The target is human interferon-induced very large GTPase 1 (GVINP1).

Target sequence: DKRLFVLSILGLQSSGKSTVLNALFGLQFTVSAGKCTQGAYMQLLKVEETFTEELGFDFVLAVDTEGLRAPEHSNKSKDRDNELVTFVIGLANLTLINIFGENPSEMQDILQIVVQAFLRMKQVKIFPSCLFVHQNVGEATATDQTMDGRRRLEQKLDEMAAIAAEQEQCLDVTCFSDVIRFDVNTHVYYFAHLWDGNPPMAPPNPRYSHNVQQLKSRILMTATQESRGNIMKISDVKSRVQ

Starting nanobody, numbered sequentially rather than by an antibody scheme: QVQLVESGGGVVQPGRSLRLSCAASGKTFSIHAMYWYRQAPGKQRELVAHIGWTGGTTNYADSVKGRFTISRDNSKNTMYLQMNSLKPEDTAVYYCAAGHVWYQGDHFEYWGQGTQVTVSS

Computed backbone of the complex, before any changes:
């Protein structure tokens, strides 16, 4: 019975989630703009057998969900999004929250759902990890201009945590770091554009490759820490999916 | 972008030792499994040894077990291959490579240019 590290990615429809998964794992996910995803796609990645002892797991289960806020589900999108987010966060050891550029109104609703889901996991003593990944940002944001953005994200997450805590009557939660283990300086990543300019004439952007390597490092560190105390077997995951 | 540069090759007599180094540029060296491969003239490239991303797991080809030791120093972004008791059949170009500890297709993201090791009297 093999040990499984579950990694998922959540984000708005058309937010570049599959691009991140392809860059991280060499996987290809097919995503349409419509309802065609019908839930979650899963792919299993084998860890090289000689490294399984060092890492503490034998497989990675990569979970790609179809984008949140699908346009053809306007009135039912929040209920579906809430259910999908809660399921995925509860299943995954690590969830990547994928954000395309700056999209504050849609982002606020999705972030609130995510914060609420993590708070619910805390209440049932499930402690998943979370990383935030911003896609397609300007070069300054991707390298140097991150302190103001990080501070604003942290403040917004703290506000959302306080709102969620009041709604769930959780007296011990006043900020997002009370909900899950979170440090805005180490748990937030910014990715430059994939190409340095517009695609037909633009060269590949070496900054994007560097961002990917940094994220891979955090994922590996998180997975190794998780394998010390909360890694499930494949049979356990099958039970929870059904 | 990660670049890998091997060094330490040369000509030595049988029974002697060499230490190869593979220096990596970039901050992501510590996330890669690292590999030494070698290729003799007219032969296919073959795995010599590999080491996990923390240095805690090592593996060796049967032909070099007990003679070669792979190690890494992530603070210096450098991997090493200590080659003892060298034999003429160890003569080859030695390459370092970097790859993922999980596999879904091509294992290797980066290869070095190679360094020549020649074992002869």
């Amino acid at each position: 019975d093999k040990r499984l590290f579950v990694l998922s990615i959540l984000g708005l429809q058309s937010s570049g989630k599959s691009t991140v998964l392809n860059a991280l794992f060499g996987l290809q996910f097919t995503v349409s703009a419509g309802k065609c995803t019908q839930g979650a796609y899963m792919q299993l990645l084998k860890v090289e057998e000689t490294f399984t002892e060092e890492l503490g797991f034998d497989f990675v289960l990569a979970v790609d969900t179809e984008g949140l806020r699908a346009p053809e589900h306007s009135n039912k999108s929040k209920d579906r999004d809430n259910e999908l987010v809660t399921f995925v966060i509860g299943l995954a050891n690590l969830t990547l929250i994928n954000i395309f550029g700056e999209n504050p109104s849609e982002m606020q609703d999705i972030l609130q759902i995510v914060v609420q889901a993590f708070l619910r996991m805390k209440q049932v003593k499930i402690f998943p990890s979370c990383l935030f990944v911003h896609q397609n940002v300007g070069e300054a944001t991707a390298t140097d201009q991150t302190m103001d953005g990080r501070r604003r994200l942290e403040q917004k997450l703290d506000e959302m945590a306080a709102i969620a805590a009041e709604q769930e009557q959780c007296l011990d939660v006043t900020c997002f770091s009370d909900v899950i283990r979170f440090d805005v300086n180490t748990h937030v990543y910014y990715f430059a554009h994939l190409w340095d300019g517009n695609p037909p004439m633009a060269p590949p952007n070496p900054r994007y490759s560097h961002n990917v390597q940094q994220l891979k490092s955090r994922i590996l560190m998180t997975a190794t820490q998780e394998s010390r105390g909360n890694i499930m077997k494949i049979s356990d995951v099958k039970s929870r999916v059904q | 972008q990660v670049q890998l540069v091997e060094s330490g090759g040369g000509v030595v007599q049988p029974g002697r030792s060499l230490r190869l180094s593979c220096a990596a540029s970039g901050k992501t060296f510590s996330i890669h499994a690292m590999y030494w491969y070698r290729q003799a003239p007219g032969k296919q490239r073959e795995l010599v040894a590999h080491i996990g991303w923390t240095g805690g797991t090592t593996n060796y080809a049967d032909s070099v077990k007990g003679r070669f030791t792979i190690s890494r120093d992530n603070s210096k972004n450098t991997m090493y291959l200590q080659m003892n008791s060298l034999k003429p059949e160890d003569t080859a170009v030695y390459y370092c490579a970097a790859g993922h500890v999980w596999y879904q297709g091509d294992h290797f993201e980066y290869w070095g240019q190679g360094t020549q090791v020649t074992v002869s009297s």

Structures and outcomes here are computed, not measured, and each verdict on binding rests on a predicted interface score.

Problem: The starting nanobody has no reliably predicted position on the target. What happens on mutating its CDR3 histidine 100 to serine?

Solution: The mutant is probably inferior by the score, so the start remains the incumbent. Neither design docks convincingly, leaving no contacts to explain the difference.

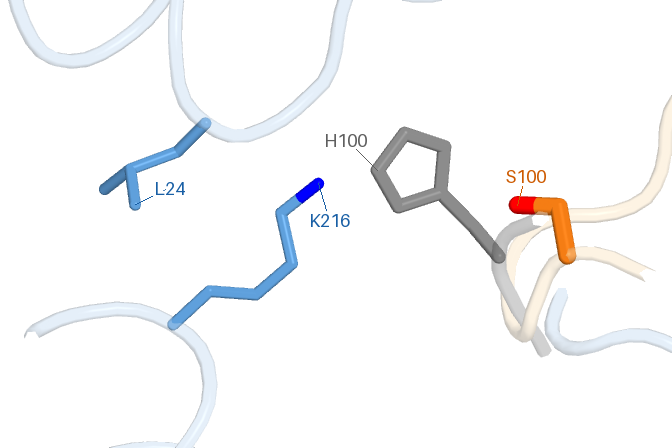
Histidine 100 to serine, with the old side chain gray, the new one orange, and target Leu24 and Lys216 blue. These views use one predicted model apiece and draw its polar contacts as dashes; the text follows the consensus of the predictions, so the two can differ.

Problem: What if the mutation is instead histidine 100 to tyrosine?

Solution: Predicted affinity increases greatly, and this mutant becomes the incumbent. The binder now has a defined pose, in which Tyr100 lies against target Lys216 and hydrogen bonds to its backbone. A long aromatic side chain tipped with a hydroxyl plausibly reaches an anchor that histidine and serine cannot.

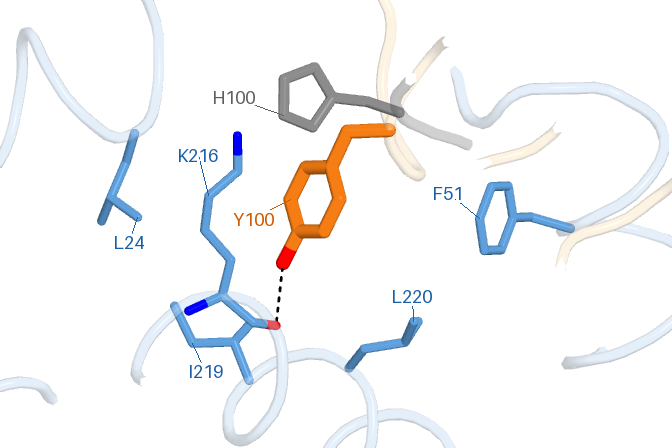
Histidine 100 to tyrosine, with target Lys216, Ile219 and Leu220.

Problem: How does the binder fare with threonine 28 to asparagine in CDR1, plus tyrosine 100 to aspartate and glutamine 104 to tryptophan in CDR3?

Solution: It is predicted to bind far worse, and the incumbent stays. Binder Thr28 had grazed target Gln213, Tyr100 had held target Lys216, and Gln104 had rested on target Phe25; now no pose is trustworthy. Losing the tyrosine is a likely cause, though the other mutations may contribute.

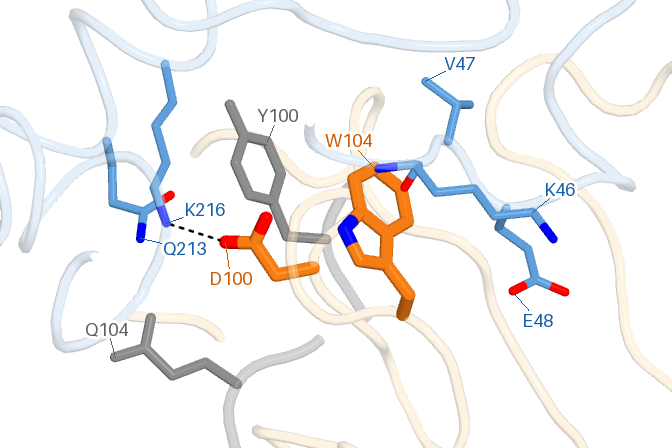
Glutamine 104 to tryptophan and tyrosine 100 to aspartate, with the old binder overlaid on the new pose near target Lys46, Glu48 and Lys216.

Problem: What follows from glycine 52 to serine and threonine 54 to serine in CDR2, together with glutamine 104 to histidine?

Solution: The mutant is predicted to bind better, and all three mutations carry forward. Where Gly52 only brushed target Thr50 and Glu54, Ser52 meets target Phe51 and hydrogen bonds to Glu54. Binder Ser54 keeps threonine's bond to that glutamate, while position 104 moves from target Phe25 to Leu45. An extra hydroxyl donating to the carboxylate may help, but no mutation is tested alone.

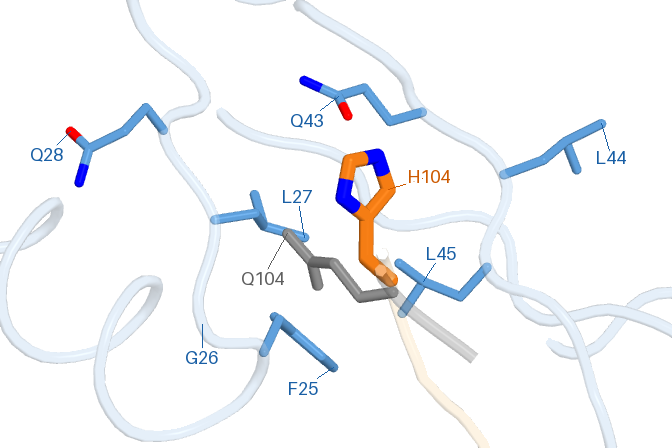
Glutamine 104 to histidine, with target Phe25, Gln28 and Leu45.

Problem: What is the effect of serine 52 to glycine and serine 54 to threonine, combined with tryptophan 102 to tyrosine in CDR3?

Solution: Predicted affinity decreases sharply, so the mutant is dropped. Its placement becomes uncertain, whereas both serines had bonded to target Glu54 and Trp102 had nestled among target Phe25, Leu45, Val60 and Ile219. An earlier incumbent docked with Gly52 and Thr54, which suggests that the smaller, more polar tyrosine fills this hydrophobic patch poorly.

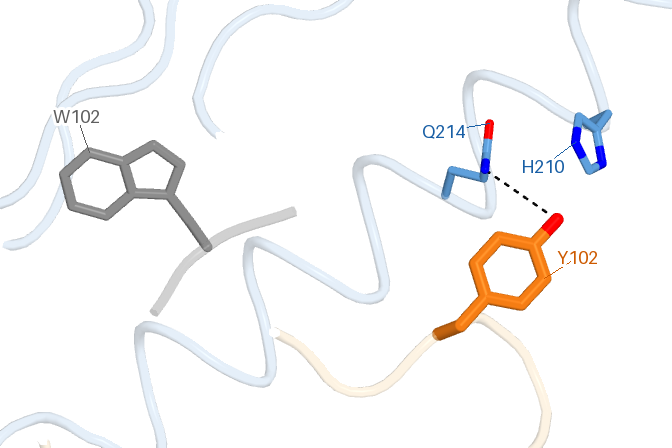
Tryptophan 102 to tyrosine, with the old binder overlaid on the new pose near target His210 and Gln214.

Problem: How do histidine 50 to tyrosine in CDR2 and valine 101 to aspartate in CDR3 compare with the incumbent?

Solution: The pair is far inferior by the score and is discarded. His50 had touched target Thr50 and Phe51, and Val101 target Leu55 and Leu220, but the mutant finds no dependable pose. Burying a charge between leucines is probably costly, although a bulkier residue 50 could also interfere.

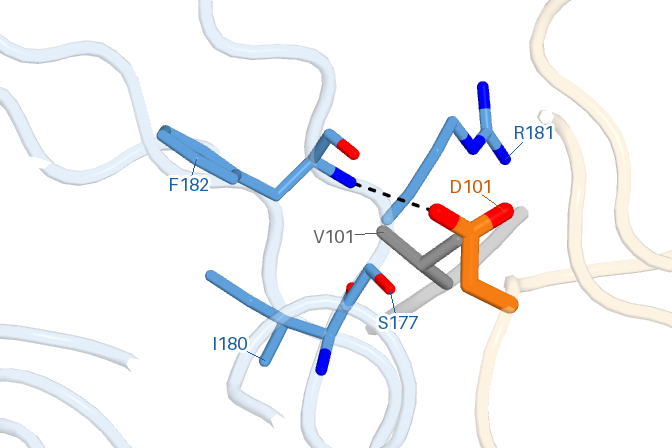
Valine 101 to aspartate, with the old binder overlaid on the new pose near target Ile180, Arg181 and Phe182.

Problem: What comes of isoleucine 31 to leucine in CDR1 with tyrosine 100 to phenylalanine?

Solution: This mutant is predicted to bind much more weakly, and the incumbent holds. Ile31 had spanned target Gln213, Lys216, Ser217 and Leu220 along a helix, while Leu31 keeps only Ser217. Phe100 lies against target Lys216 and Leu220 but has no hydroxyl for the backbone bond. Both the altered branching and the missing bond may matter.

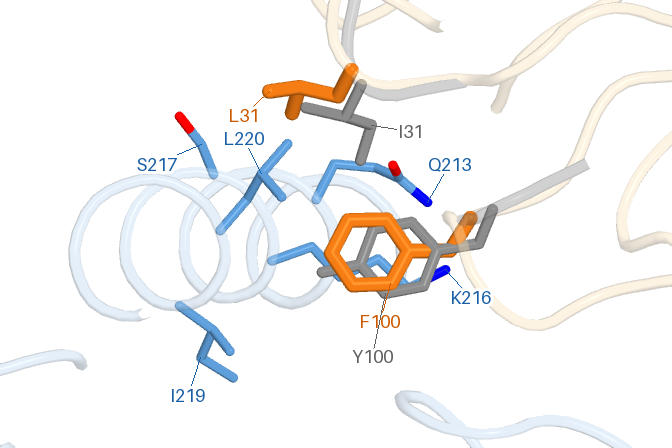
Isoleucine 31 to leucine and tyrosine 100 to phenylalanine, with target Lys216, Ser217 and Leu220.

Problem: Where does lysine 27 to leucine in CDR1, paired with histidine 50 to arginine, rank?

Solution: It is slightly superior by the score and becomes the incumbent. Arg50 preserves histidine's contacts with target Thr50 and Phe51 and adds a salt bridge to target Glu48. Binder residue 27 only skims target Gln213 either way, so the charge pair is the likelier, though unproven, explanation.

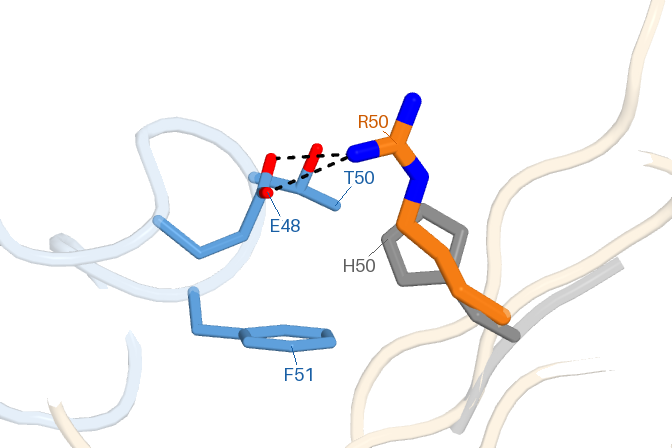
Histidine 50 to arginine, with target Glu48, Thr50 and Phe51.

Problem: What do arginine 50 to histidine and serine 52 to glutamate do together?

Solution: They are expected to reduce affinity greatly and are not kept. No credible pose survives to support the former links from Arg50 to target Glu48 and from Ser52 to target Glu54. Since earlier incumbents tolerate His50, suspicion falls on Glu52, which would put bulk and negative charge beside the target's glutamate.

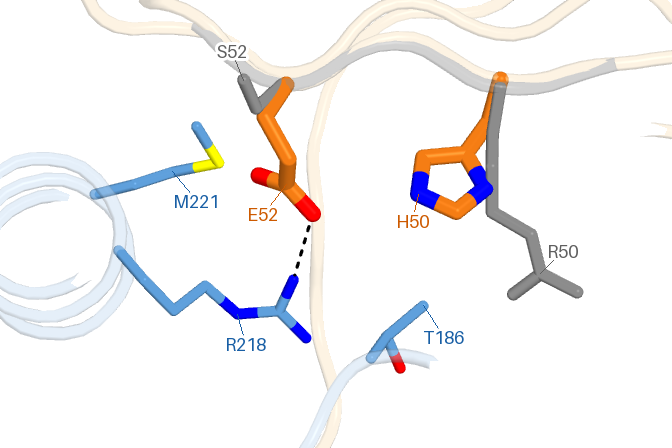
Arginine 50 to histidine and serine 52 to glutamate, with the old binder overlaid on the new pose near target Thr186, Arg218 and Met221.

Problem: How does the binder respond to leucine 27 to serine, plus threonine 57 to serine in CDR2?

Solution: Predicted affinity is about the same, and the incumbent stays. Position 27 trades a faint contact with target Gln213 for one with His210. Ser57 loses threonine's contact with target Phe51 but still touches Thr50 and bonds to Glu54, so the methyl group appears dispensable.

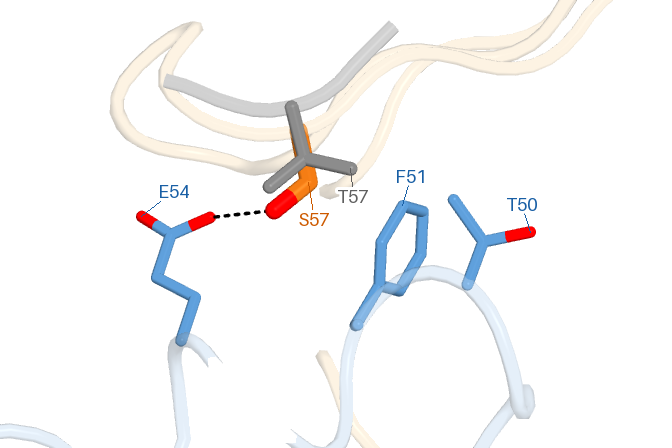
Threonine 57 to serine, with target Thr50, Phe51 and Glu54.

Problem: What about histidine 32 to threonine, alone, in CDR1?

Solution: The two designs are roughly level by the score, so histidine remains. His32 hardly reaches target Gln213, and Thr32 has no consistent partner, which suggests there is little to lose here.

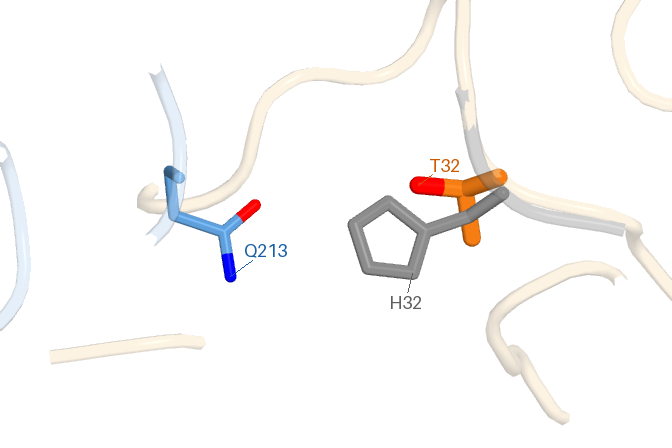
Histidine 32 to threonine, with target Gln213.

Problem: What results from leucine 27 to threonine on its own?

Solution: The mutant is predicted to bind worse and is set aside. Both residues merely graze target Gln213. Nearby, binder Thr28 loses its backbone bond to Gln213, but that also happens in the two preceding, neutral mutants, so the contacts do not clearly explain this result.

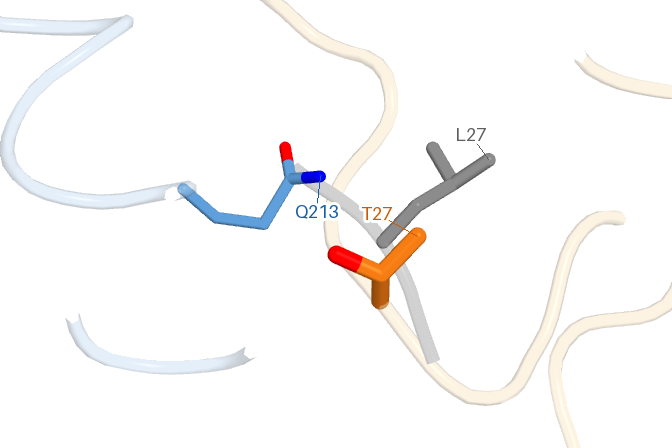
Leucine 27 to threonine, with target Gln213.

Problem: How does histidine 32 to tyrosine fare alongside threonine 57 to serine?

Solution: The mutant is predicted to bind slightly more tightly and takes over as incumbent. Tyr32 lightly touches target Lys216 as well as Gln213, while Ser57 again keeps its bonds to target Glu54 and gives up Phe51. These small shifts offer no clear reason for the gain.

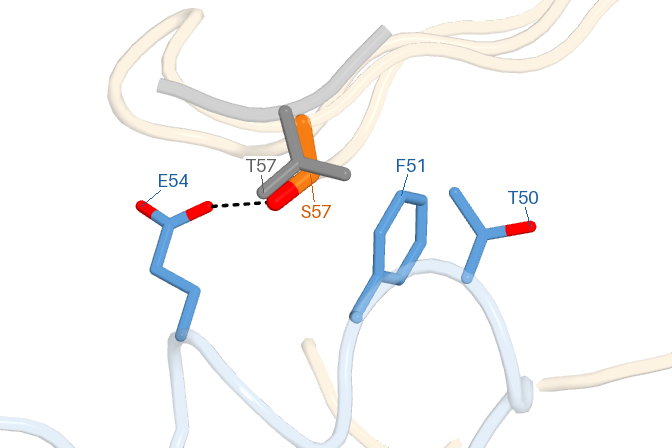
Threonine 57 to serine, with target Thr50, Phe51 and Glu54.

Problem: What happens with tyrosine 32 to glutamine and, in CDR2, asparagine 59 to leucine?

Solution: Predicted affinity decreases steeply, and neither mutation is retained. Gln32 gains a hydrogen bond to target Gln213, but binder Gly26 and Thr28 lose bonds to that same residue, perhaps through competition. Leu59 touches target Thr50 as asparagine did, though it may suit that polar neighbor less well.

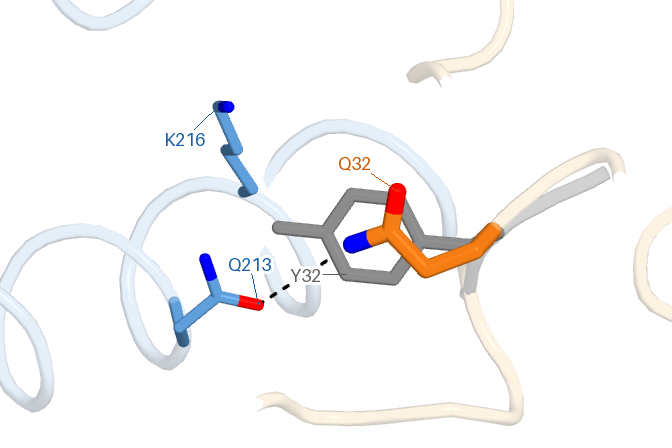
Tyrosine 32 to glutamine, with target Gln213 and Lys216.

Problem: What is the effect of threonine 58 to glutamine in CDR2?

Solution: Predicted binding is essentially unchanged, and the incumbent stands. Either side chain makes only glancing contact with target Thr50, as might be expected of a peripheral position.

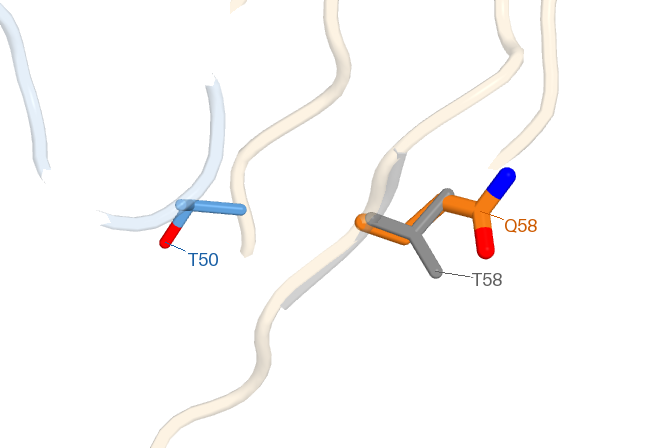
Threonine 58 to glutamine, with target Thr50.

Problem: What follows from tryptophan 53 to methionine and glycine 56 to tyrosine in CDR2, with tryptophan 102 to asparagine?

Solution: The mutant is far inferior by the score, leaving the incumbent in place. Trp53 had covered target Phe51, Glu54, Leu55 and Leu220, with Gly56 just reaching Glu54. Trp102 had contacted target Leu7, Phe25, Val60 and Ile219 and bonded to the backbone of Leu24. The binder can no longer be placed reliably, plausibly because both large rings are gone, though crowding by Tyr56 is also possible.

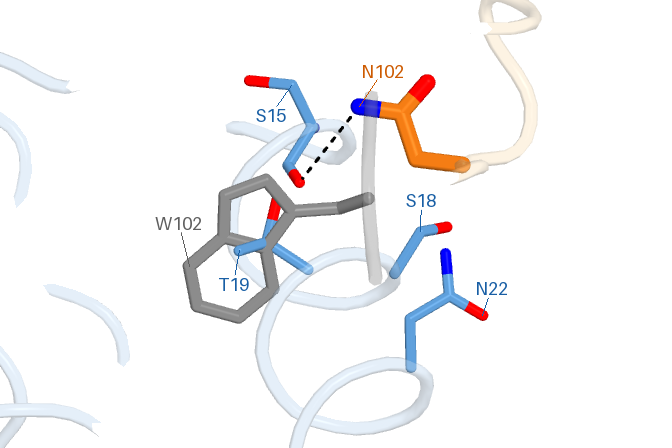
Tryptophan 102 to asparagine, with the old binder overlaid on the new pose near target Ser18, Thr19 and Asn22.

The best design overall is this incumbent: QVQLVESGGGVVQPGRSLRLSCAASGLTFSIYAMYWYRQAPGKQRELVARISWSGGSTNYADSVKGRFTISRDNSKNTMYLQMNSLKPEDTAVYYCAAGYVWYHGDHFEYWGQGTQVTVSS

It differs from the start by carrying Leu27, Tyr32, Arg50, Ser52, Ser54, Ser57, Tyr100 and His104. It is predicted to bind far better, through a confidently modelled interface.

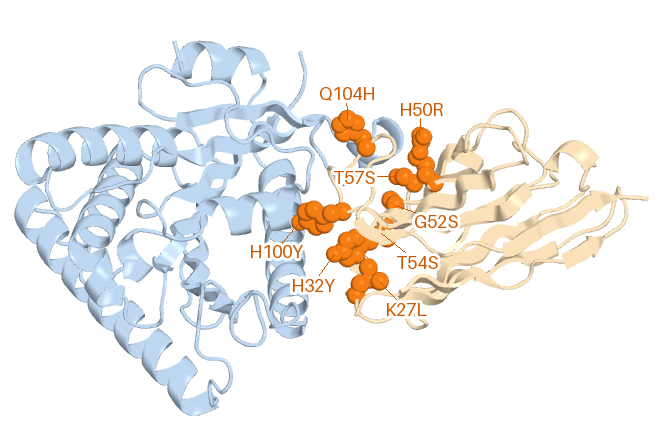
The whole final complex, with the target pale blue, the binder pale orange, and side chains that differ from the start as orange spheres.

The predictions favor a binder that covers the target's hydrophobic surface and secures it with polar contacts. The clearest preference is for tyrosine at binder position 100, whose ring rests on target Lys216 and which, in the final design, bonds to the backbone of Lys216 and Leu220. Binder Trp102 fills the patch around target Phe25 and Ile219, while binder Ile31, Trp53 and Val101 converge on target Leu220. Keeping these nonpolar shapes is favored, although the evidence comes from combined mutations.

On the polar side, the predictions favor small hydroxyl side chains at binder positions 52, 54 and 57 around target Glu54, and more tentatively arginine at 50 opposite target Glu48. Binder Gly26 and Thr28 supply hydrogen bonds to target Gln213. Binder position 58 tolerates glutamine, whereas 27 shows that even a marginal contact is not always free to vary. The mutants that fare worst suggest avoiding acidic residues at binder positions 52, 100 and 101, smaller replacements for the tryptophans at 53 and 102, and seemingly mild swaps that reshape Ile31 or remove the hydroxyl of Tyr100.